The target was ApaG, a small protein from Alphaproteobacteria. The site addressed by the binder was a stretch of β-strands and adjoining loops, where hydrophobic side chains lay among several arginines.

Target sequence: MSDAPEPIHVHVTTRYLAERSDPDHGRYAFSYTVEIRNDGKRPFQLLRRHWLVESDNGHKQEVSGEGVIGQQPRLEPGHSFRYSSWTLLQTPTGHMRGRYYWVDDQGNGFWAPVPPFFFEVPGTRVLN

Starting binder, a 64-residue helical miniprotein: NAFLRALLELAREAARRGDERLKRRVKEEAIEVLRRNPDSKEIFYQVMFSVGAIGAELSPEDVR

The two are predicted to dock like this:
């Protein structure tokens, strides 16, 4: 038995949505697709989320609520859940980070962080 | 658009009250507006204010 927290792995990809964006007014729309995999030995249910979305001009949006996309998926060992949603930035680049609140089959809850993931309009590169 | 402004006011009220039924109603209305206006950048932008106010996450699949 591991003394470490059960491994729940989160992988996120992003996509710029030019058709929903309006750069002339500082509106940059993106989708993000989250894949969550339970590599642990116990089932977990996702109950809540907390997101911080930050545009590179420093503007921050905090979003929290029950579930993800209106669902509270239960992940058995070895199973995955995938979903997509949208977000808006004020700048062509920015990032998102946050955490999910999980509960195990014994009723113990914990927050698990989601590593930062980045948004970028294609062709918006900063060279050093 | 008067409807989108009213939706945002409802969203803010639902958030202030912690009214989960009203939040669900706001989310449902947001989805319907997006379905009816798939090509409007402005409507998408305005709806996302209401979505953000209630802490919702819309699934693109639910809008399609």
């Amino acid at each position: 038995m591991s003394d470490a927290p059960e491994p729940i792995h989160v992988h996120v990809t992003t996509r710029y949505l030019a058709e929903r964006s309006d750069p002339d007014h500082g509106r940059y729309a993106f989708s993000y697709t989250v894949e969550i995999r339970n590599d642990g030995k116990r089932p977990f249910q996702l109950l809540r989320r907390h997101w911080l979305v930050e545009s590179d001009n420093g503007h921050k949006q905090e979003v929290s609520g029950e579930g993800v996309i209106g669902q509270q998926p239960r992940l058995e060992p070895g199973h995955s859940f995938r979903y997509s949603s949208w977000t808006l930035l004020q700048t062509p680049t920015g990032h998102m980070r946050g955490r999910y609140y999980w509960v195990d089959d014994q009723g113990n809850g914990f927050w698990a962080p989601v590593p930062p993931f980045f948004f970028e309009v294609p062709g918006t590169r900063v060279l050093n | 658009n008067a409807f989108l402004r009213a939706l945002l006011e409802l969203a803010r009220e639902a958030a202030r009250r912690g009214d989960e039924r009203l939040k669900r109603r706001v989310k449902e209305e947001a989805i319907e507006v997006l379905r009816r206006n798939p090509d409007s950048k402005e409507i998408f932008y305005q709806v996302m204010f209401s979505v953000g106010a209630i802490g919702a996450e819309l699934s693109p699949e639910d809008v399609r």

The binder's third helix lay against target R20, R27, W86 and L88, and the loop after it reached target R49, I69 and S84 through W86. All structures and effects on binding described here were computed, not measured. Each step made one or more replacements in the template, meaning the best design so far, and only an improved variant took its place.

## Step 1: M48P

Binder M48, in the third helix, rested against target W86 and L88. With M48P in place, the binder was predicted to fall far short of the template, and it could not be placed reliably on the target. Proline lacks the backbone NH that a helix needs, so it probably distorted the helix while also removing a long hydrophobic side chain.

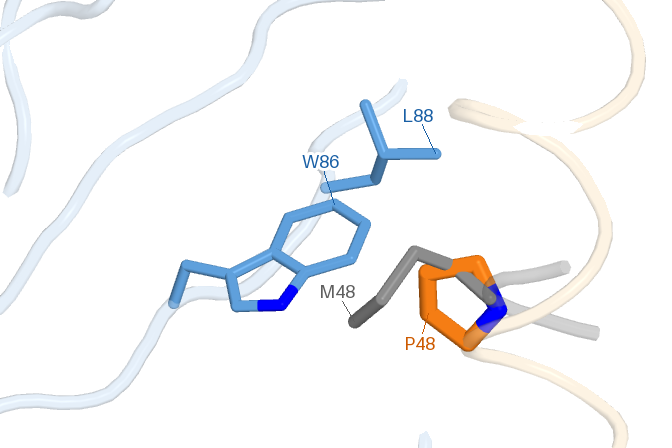
M48P beside target W86 and L88, with the old side chain in gray, the new one in orange and target residues in blue. Throughout, dashed lines are the polar contacts of just the one model drawn; the description keeps to bonds found in a majority of the models.

## Step 2: K41S

Binder K41, early in the third helix, lay along target R20 and hydrogen-bonded to the backbone of target S21. The predicted binding outlook for K41S was strongly negative. Serine touched both residues but lost the hydrogen bond, probably because it lacked lysine's reach.

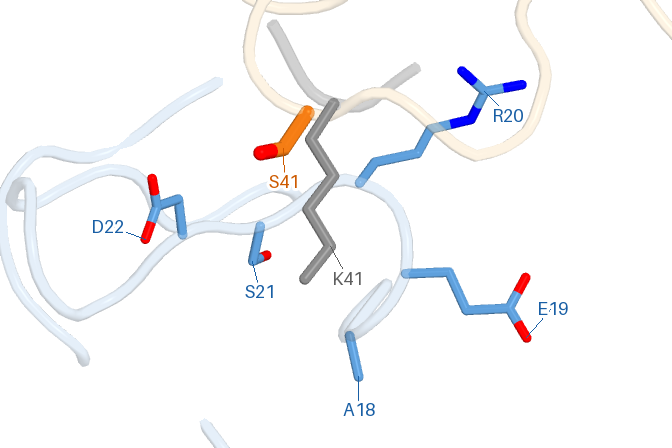
K41S with target residues A18 through D22.

## Step 3: L34F+K41V+L58F

Binder L34, in the second helix, grazed target W86, and K41 held target R20 and S21. Binder loop residue L58 leaned on target W86 and made a backbone hydrogen bond to target S85. The modelled interaction of this variant lost much strength against the template, and no dependable binding mode emerged. Valine could not supply lysine's side-chain hydrogen bond, but either phenylalanine might also have contributed.

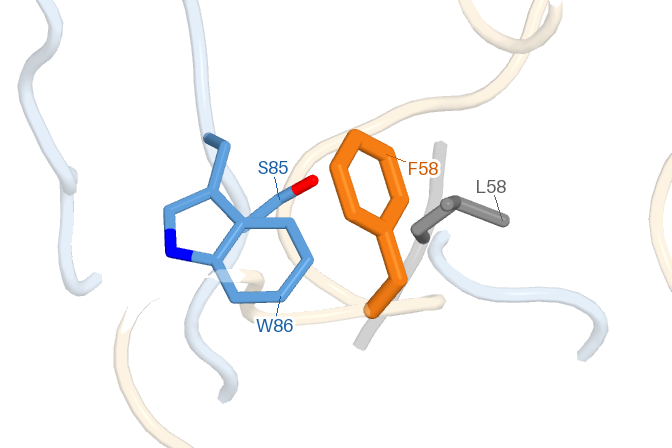
L58F near target S85 and W86, with the variant overlaid on the template's pose.

## Step 4: E42W+A56Y+E57V

Binder E42, in the third helix, formed a salt bridge with target R27. In the binder's loop, the A56 backbone hydrogen-bonded to target R49, while E57 paired with that arginine, hydrogen-bonded to target Y32, W51 and I69, and touched target Y83 and S85. Carrying these replacements, the binder was predicted to be severely impaired relative to the template. Its position became uncertain, and the lost salt bridges could not be separated from the added bulk as causes.

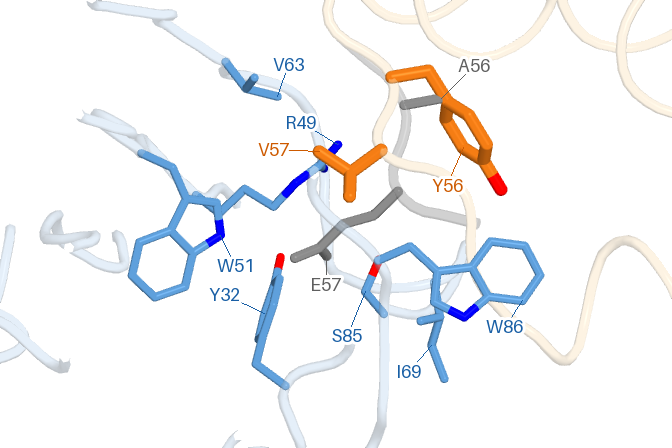
E57V and A56Y among target Y32, R49, W51, I69 and S85.

## Step 5: F44Q

Binder F44, in the third helix, nestled against target R20, W86 and L88. With F44Q in place, the binder appeared in the prediction to bind far more weakly than the template. No trustworthy arrangement was found, suggesting that a polar amide was a poor substitute for a ring on this largely hydrophobic patch.

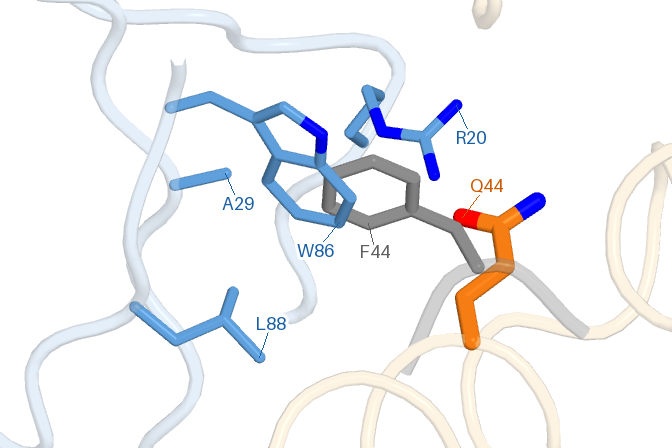
F44Q with target R20, A29, W86 and L88.

## Step 6: E42D+F44L+G55D

Binder E42 paired with target R27, F44 covered the patch around target W86, and the backbone of loop residue G55 hydrogen-bonded to target R49. The computed outlook for this combination was very unfavorable, with no settled placement. Shorter side chains in the helix and lost glycine flexibility in the loop were both plausible causes.

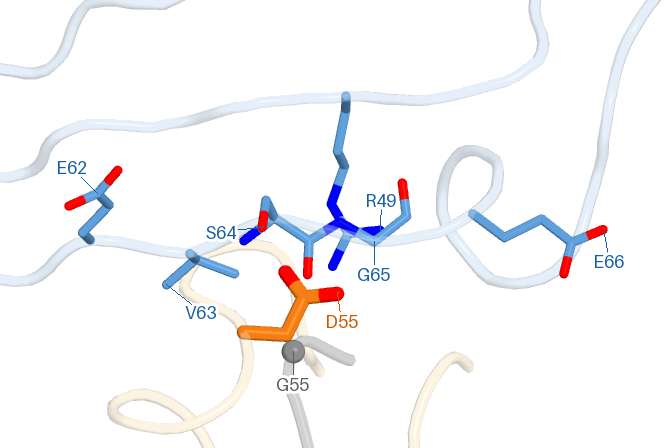
G55D near target R49 and E62 through E66, overlaid on the template's pose.

## Step 7: S59W

Binder S59 sat in the loop against target I69. The interaction made by the S59W variant was predicted to be far weaker than the template's. The complex was too uncertain to yield contacts, although a large indole may simply not have fitted where serine had.

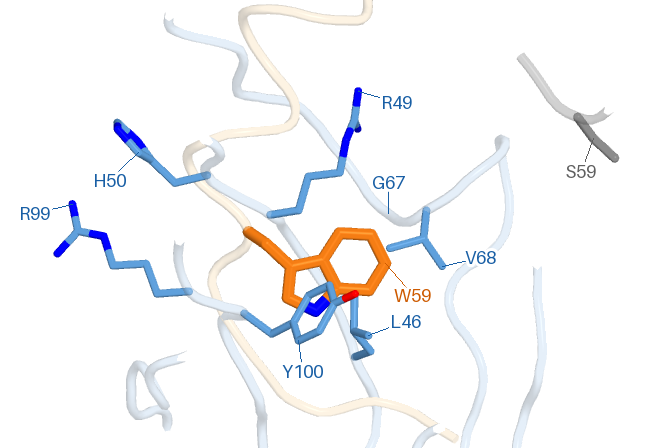
S59W overlaid on the template's pose, with target residues including R49, H50, G67 and V68.

## Step 8: L58S

Binder L58 met target W86 with its side chain and target S85 with its backbone. Carrying L58S, the binder was greatly impaired in predicted binding and found no clear seat on the target. Serine could in principle make the same backbone bond, so the missing hydrophobic side chain was the likelier cause.

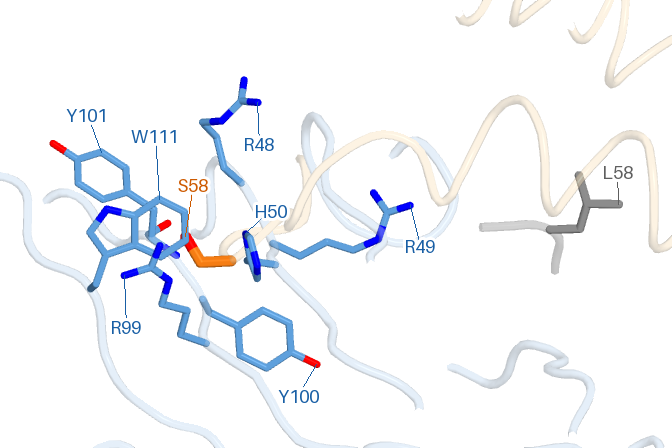
L58S overlaid on the template's pose, with target residues including R48, R49, H50 and Y100.

## Step 9: E42D+F44M+Y45I

Along the binder's third helix, E42 paired with target R27, F44 touched target R20, W86 and L88, and Y45 lay on target R27 and L88. With all three replaced, the binder was predicted to underperform the template by a wide margin. No reliable complex emerged, and the loss could not be assigned to any one replacement.

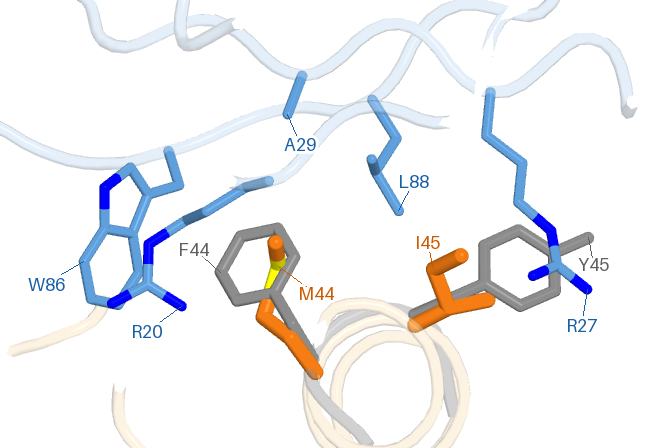
F44M and Y45I near target R20, R27, W86 and L88, overlaid on the template's pose.

## Step 10: F44Q+G55D+A56I

Binder F44 occupied the hydrophobic patch, while the backbones of G55 and A56 hydrogen-bonded to target R49. The predicted outlook for this trio was strongly negative, and its binding mode was unresolved. F44Q had been very damaging alone and could have sufficed here, so little was learned about the loop replacements.

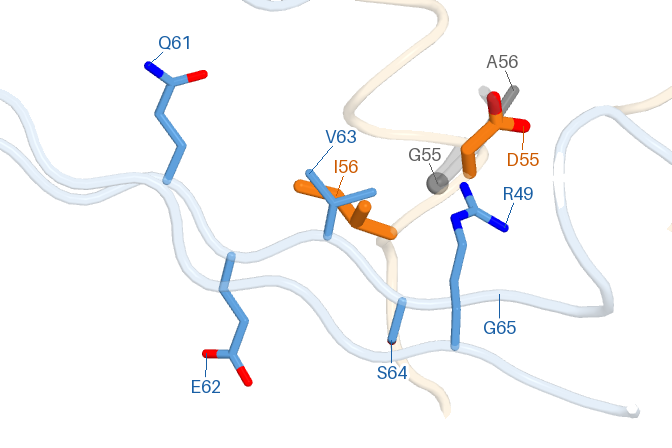
G55D and A56I near target R49 and Q61 through G65, overlaid on the template's pose.

## Step 11: S50I

Binder S50, in the third helix, had no consistent contact with the target. The modelled interaction of the S50I variant gained strength over the template, and this variant became the new template.

Isoleucine made no lasting contact either, but the interface shifted. Binder Y45 gained hydrogen bonds to the backbones of target R20 and D22, and binder M48 reached target T87. Binder F44 lost touch with target L88, as did P60 with target S85. Isoleucine may have steadied the helix, though direct contacts did not explain the gain.

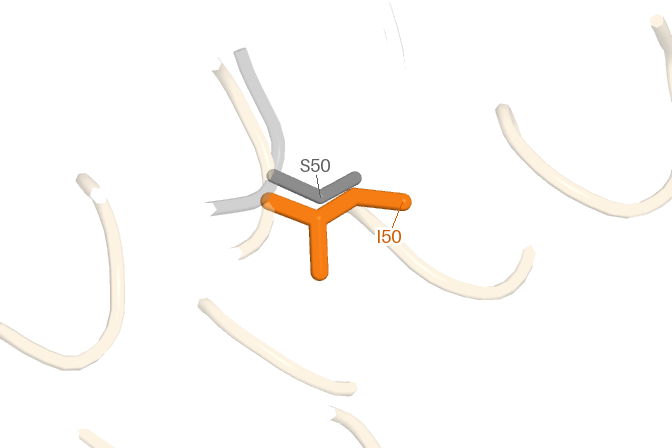
S50I, with no target residue near enough to be drawn.

## Step 12: F49E+G52H+E57S

In the binder's third helix, F49 only brushed target L88 and G52 had no regular partner. In the loop, E57 touched target I69 and formed a salt bridge with target R49. Carrying these replacements, the binder was improved in predicted binding, and all three entered the template.

Binder H52 now rested on target V63, E49 had no persistent contact, and S57 lightly touched target R49, I69 and S85. The histidine's added surface may have helped, but no replacement was tested alone. The salt bridge to target R49 was evidently dispensable in this combination.

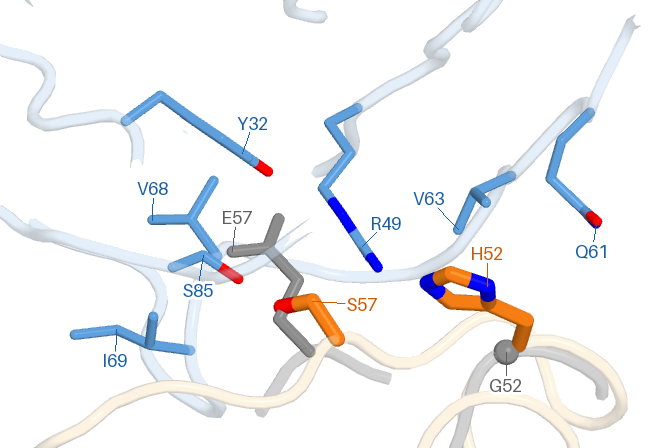
E57S and G52H with target residues including R49, Q61, V63, I69 and S85.

## Step 13: G55V+A56G+V63I

In the binder's loop, G55 made a backbone hydrogen bond to target R49, and A56 skimmed target R49 and V63. The binder's own V63 lay on target W86. With these replacements in place, the binder was expected to fall well below the template.

Binder V55 touched target V63 and S64 but lost the hydrogen bond, while G56 and I63 kept their predecessors' partners. Despite new contacts from binder P38 and P60, M48 left target W86 and H52 left target V63. A branched residue at position 55 might have displaced the helix, but its effect was not isolated.

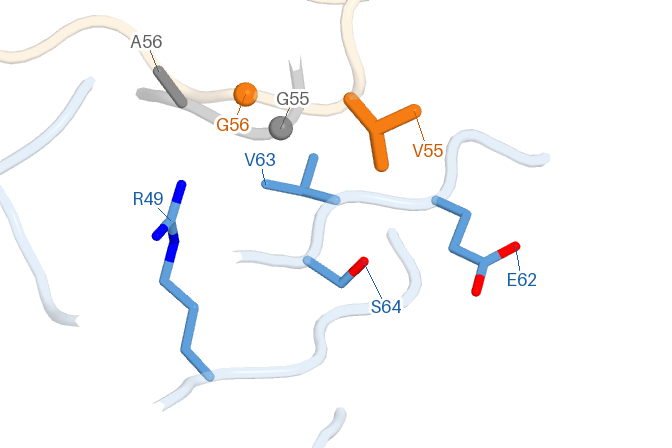
G55V and A56G beside target R49, E62, V63 and S64.

## Step 14: P38E+K41E+M48F

Binder P38, in the loop before the third helix, grazed target R20. K41 held target R20 and S21, and M48 spanned target W86, T87 and L88. The computed outlook for this set was very poor, with no credible placement. Reversed charge near target E19 and D22, or a rigid ring in place of flexible methionine, could have been responsible.

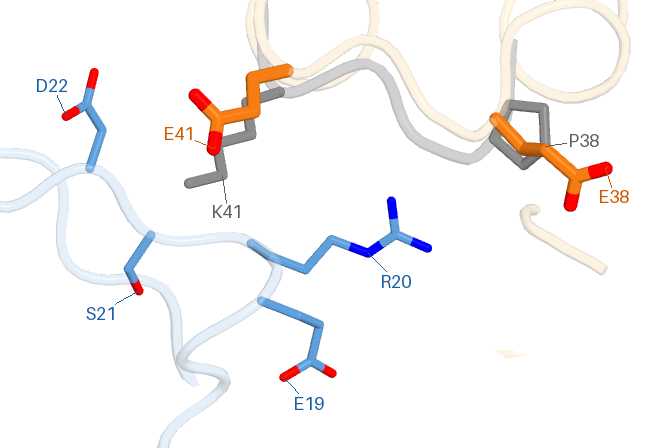
K41E and P38E with target E19, R20, S21 and D22.

## Step 15: F44L

Binder F44 now lay against target R20 and W86. The interaction made by the F44L variant lost much of the template's predicted strength. Leucine kept both partners, so the contacts alone did not explain the drop. Together with F44Q, this suggested that a broad, flat ring mattered beyond hydrophobicity, since aromatic rings pair well with both arginine and tryptophan.

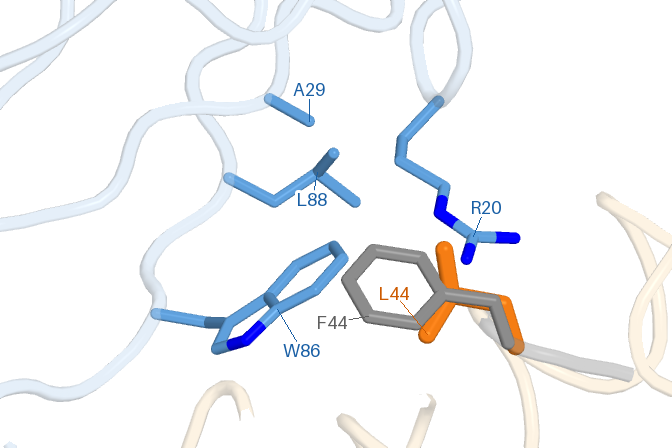
F44L with target R20, A29, W86 and L88.

## Step 16: Y45I

Binder Y45 touched target R20, D22, R27 and L88 and hydrogen-bonded to the backbones of the first two. Carrying Y45I, the binder was greatly improved in predicted binding, and it became the template.

Isoleucine gave up those bonds and fitted against target S21, D22, R27 and L88. Binder E49 gained a salt bridge with target R27, and H52 traded target V63 for target L88 and a backbone hydrogen bond to target Q61. Binder E42 no longer sat near the like charge of target D22, though K41 lost some packing against target S21. The smaller side chain probably let the helix settle more favorably. In step 9, the accompanying replacements or the earlier template had apparently hidden this benefit.

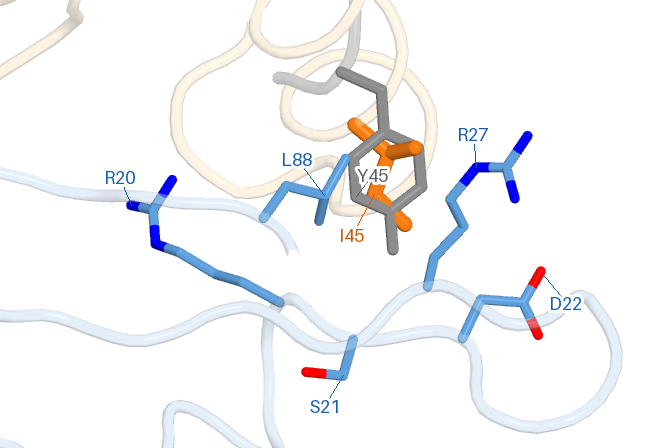
Y45I among target R20, S21, D22, R27 and L88.

## Step 17: K41E

Binder K41 still lay along target R20 and hydrogen-bonded to the backbone of target S21. With K41E in place, the binder was predicted to trail the template badly, and its position was undefined. Glutamate could not donate that bond and may have been repelled by target E19 and D22.

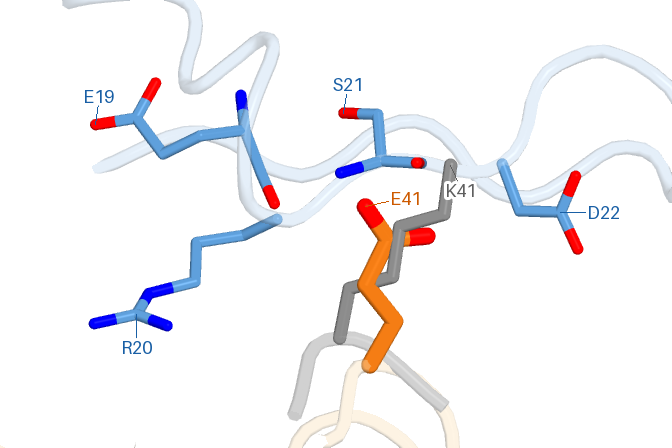
K41E beside target E19 through D22.

## Step 18: K41F

This replacement removed the same binder lysine from its contacts with target R20 and S21. The predicted binding outlook for K41F was strongly negative, and no convincing complex formed. Since serine and glutamate had also fared poorly, the position probably needed both length and a positively charged hydrogen-bond donor, which bulk could not replace.

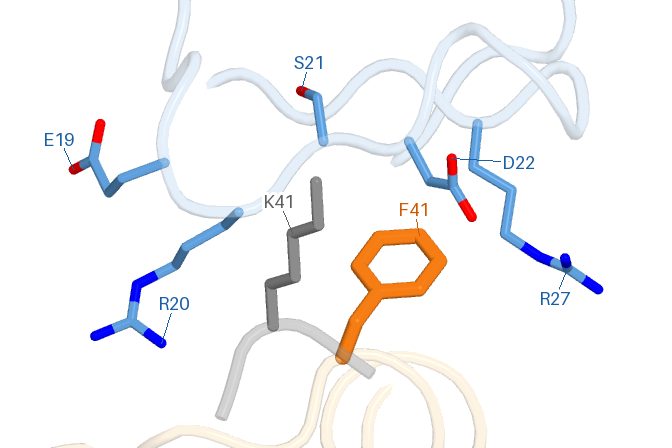
K41F with target E19 through D22 and R27.

## The resulting design

The best design came from step 16 and carried Y45I+F49E+S50I+G52H+E57S. It was predicted to bind far better than the starting binder, with a confidently modelled interface.

Final sequence: NAFLRALLELAREAARRGDERLKRRVKEEAIEVLRRNPDSKEIFIQVMEIVHAIGASLSPEDVR

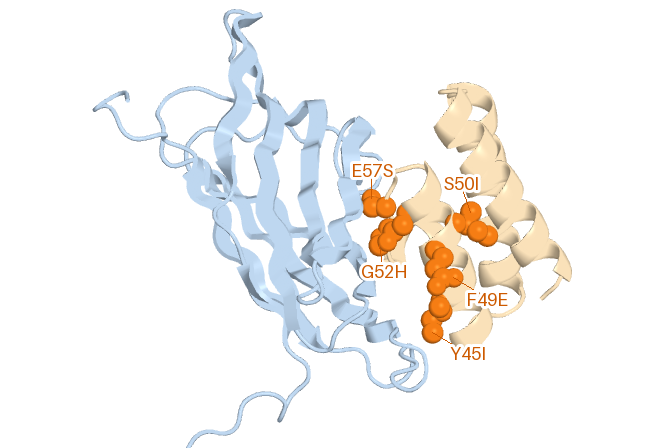
The final complex, with the target in pale blue, the binder in pale orange and side chains that differ from the start as orange spheres.

The predictions favored a helix presenting a hydrophobic face to target W86 and L88, with an aromatic ring at binder position 44, a compact branched side chain at 45 and methionine at 48. Polar contacts framed that face: binder K41 reached the backbone of target S21, E49 paired with target R27, and H52 met target Q61, T87 and L88. E49 and H52 arrived together with S57, so their separate worth remained unknown. Isoleucine at binder position 50 seemed to help indirectly.

In the binder's loop, the favored design held L58, P60 and V63 against target W86, with backbone hydrogen bonds from L58 to target S85 and W86. Small residues completed the fit, with binder G55 bonded to the backbone of target S64, S57 bonded to target R49, and S59 against target S85.

The predictions argued against replacing binder K41 or F44, putting proline at helix position 48, making position 58 small and polar, or placing a bulky ring at 59. Replacing G55 also fared poorly, although it was only tried alongside other changes.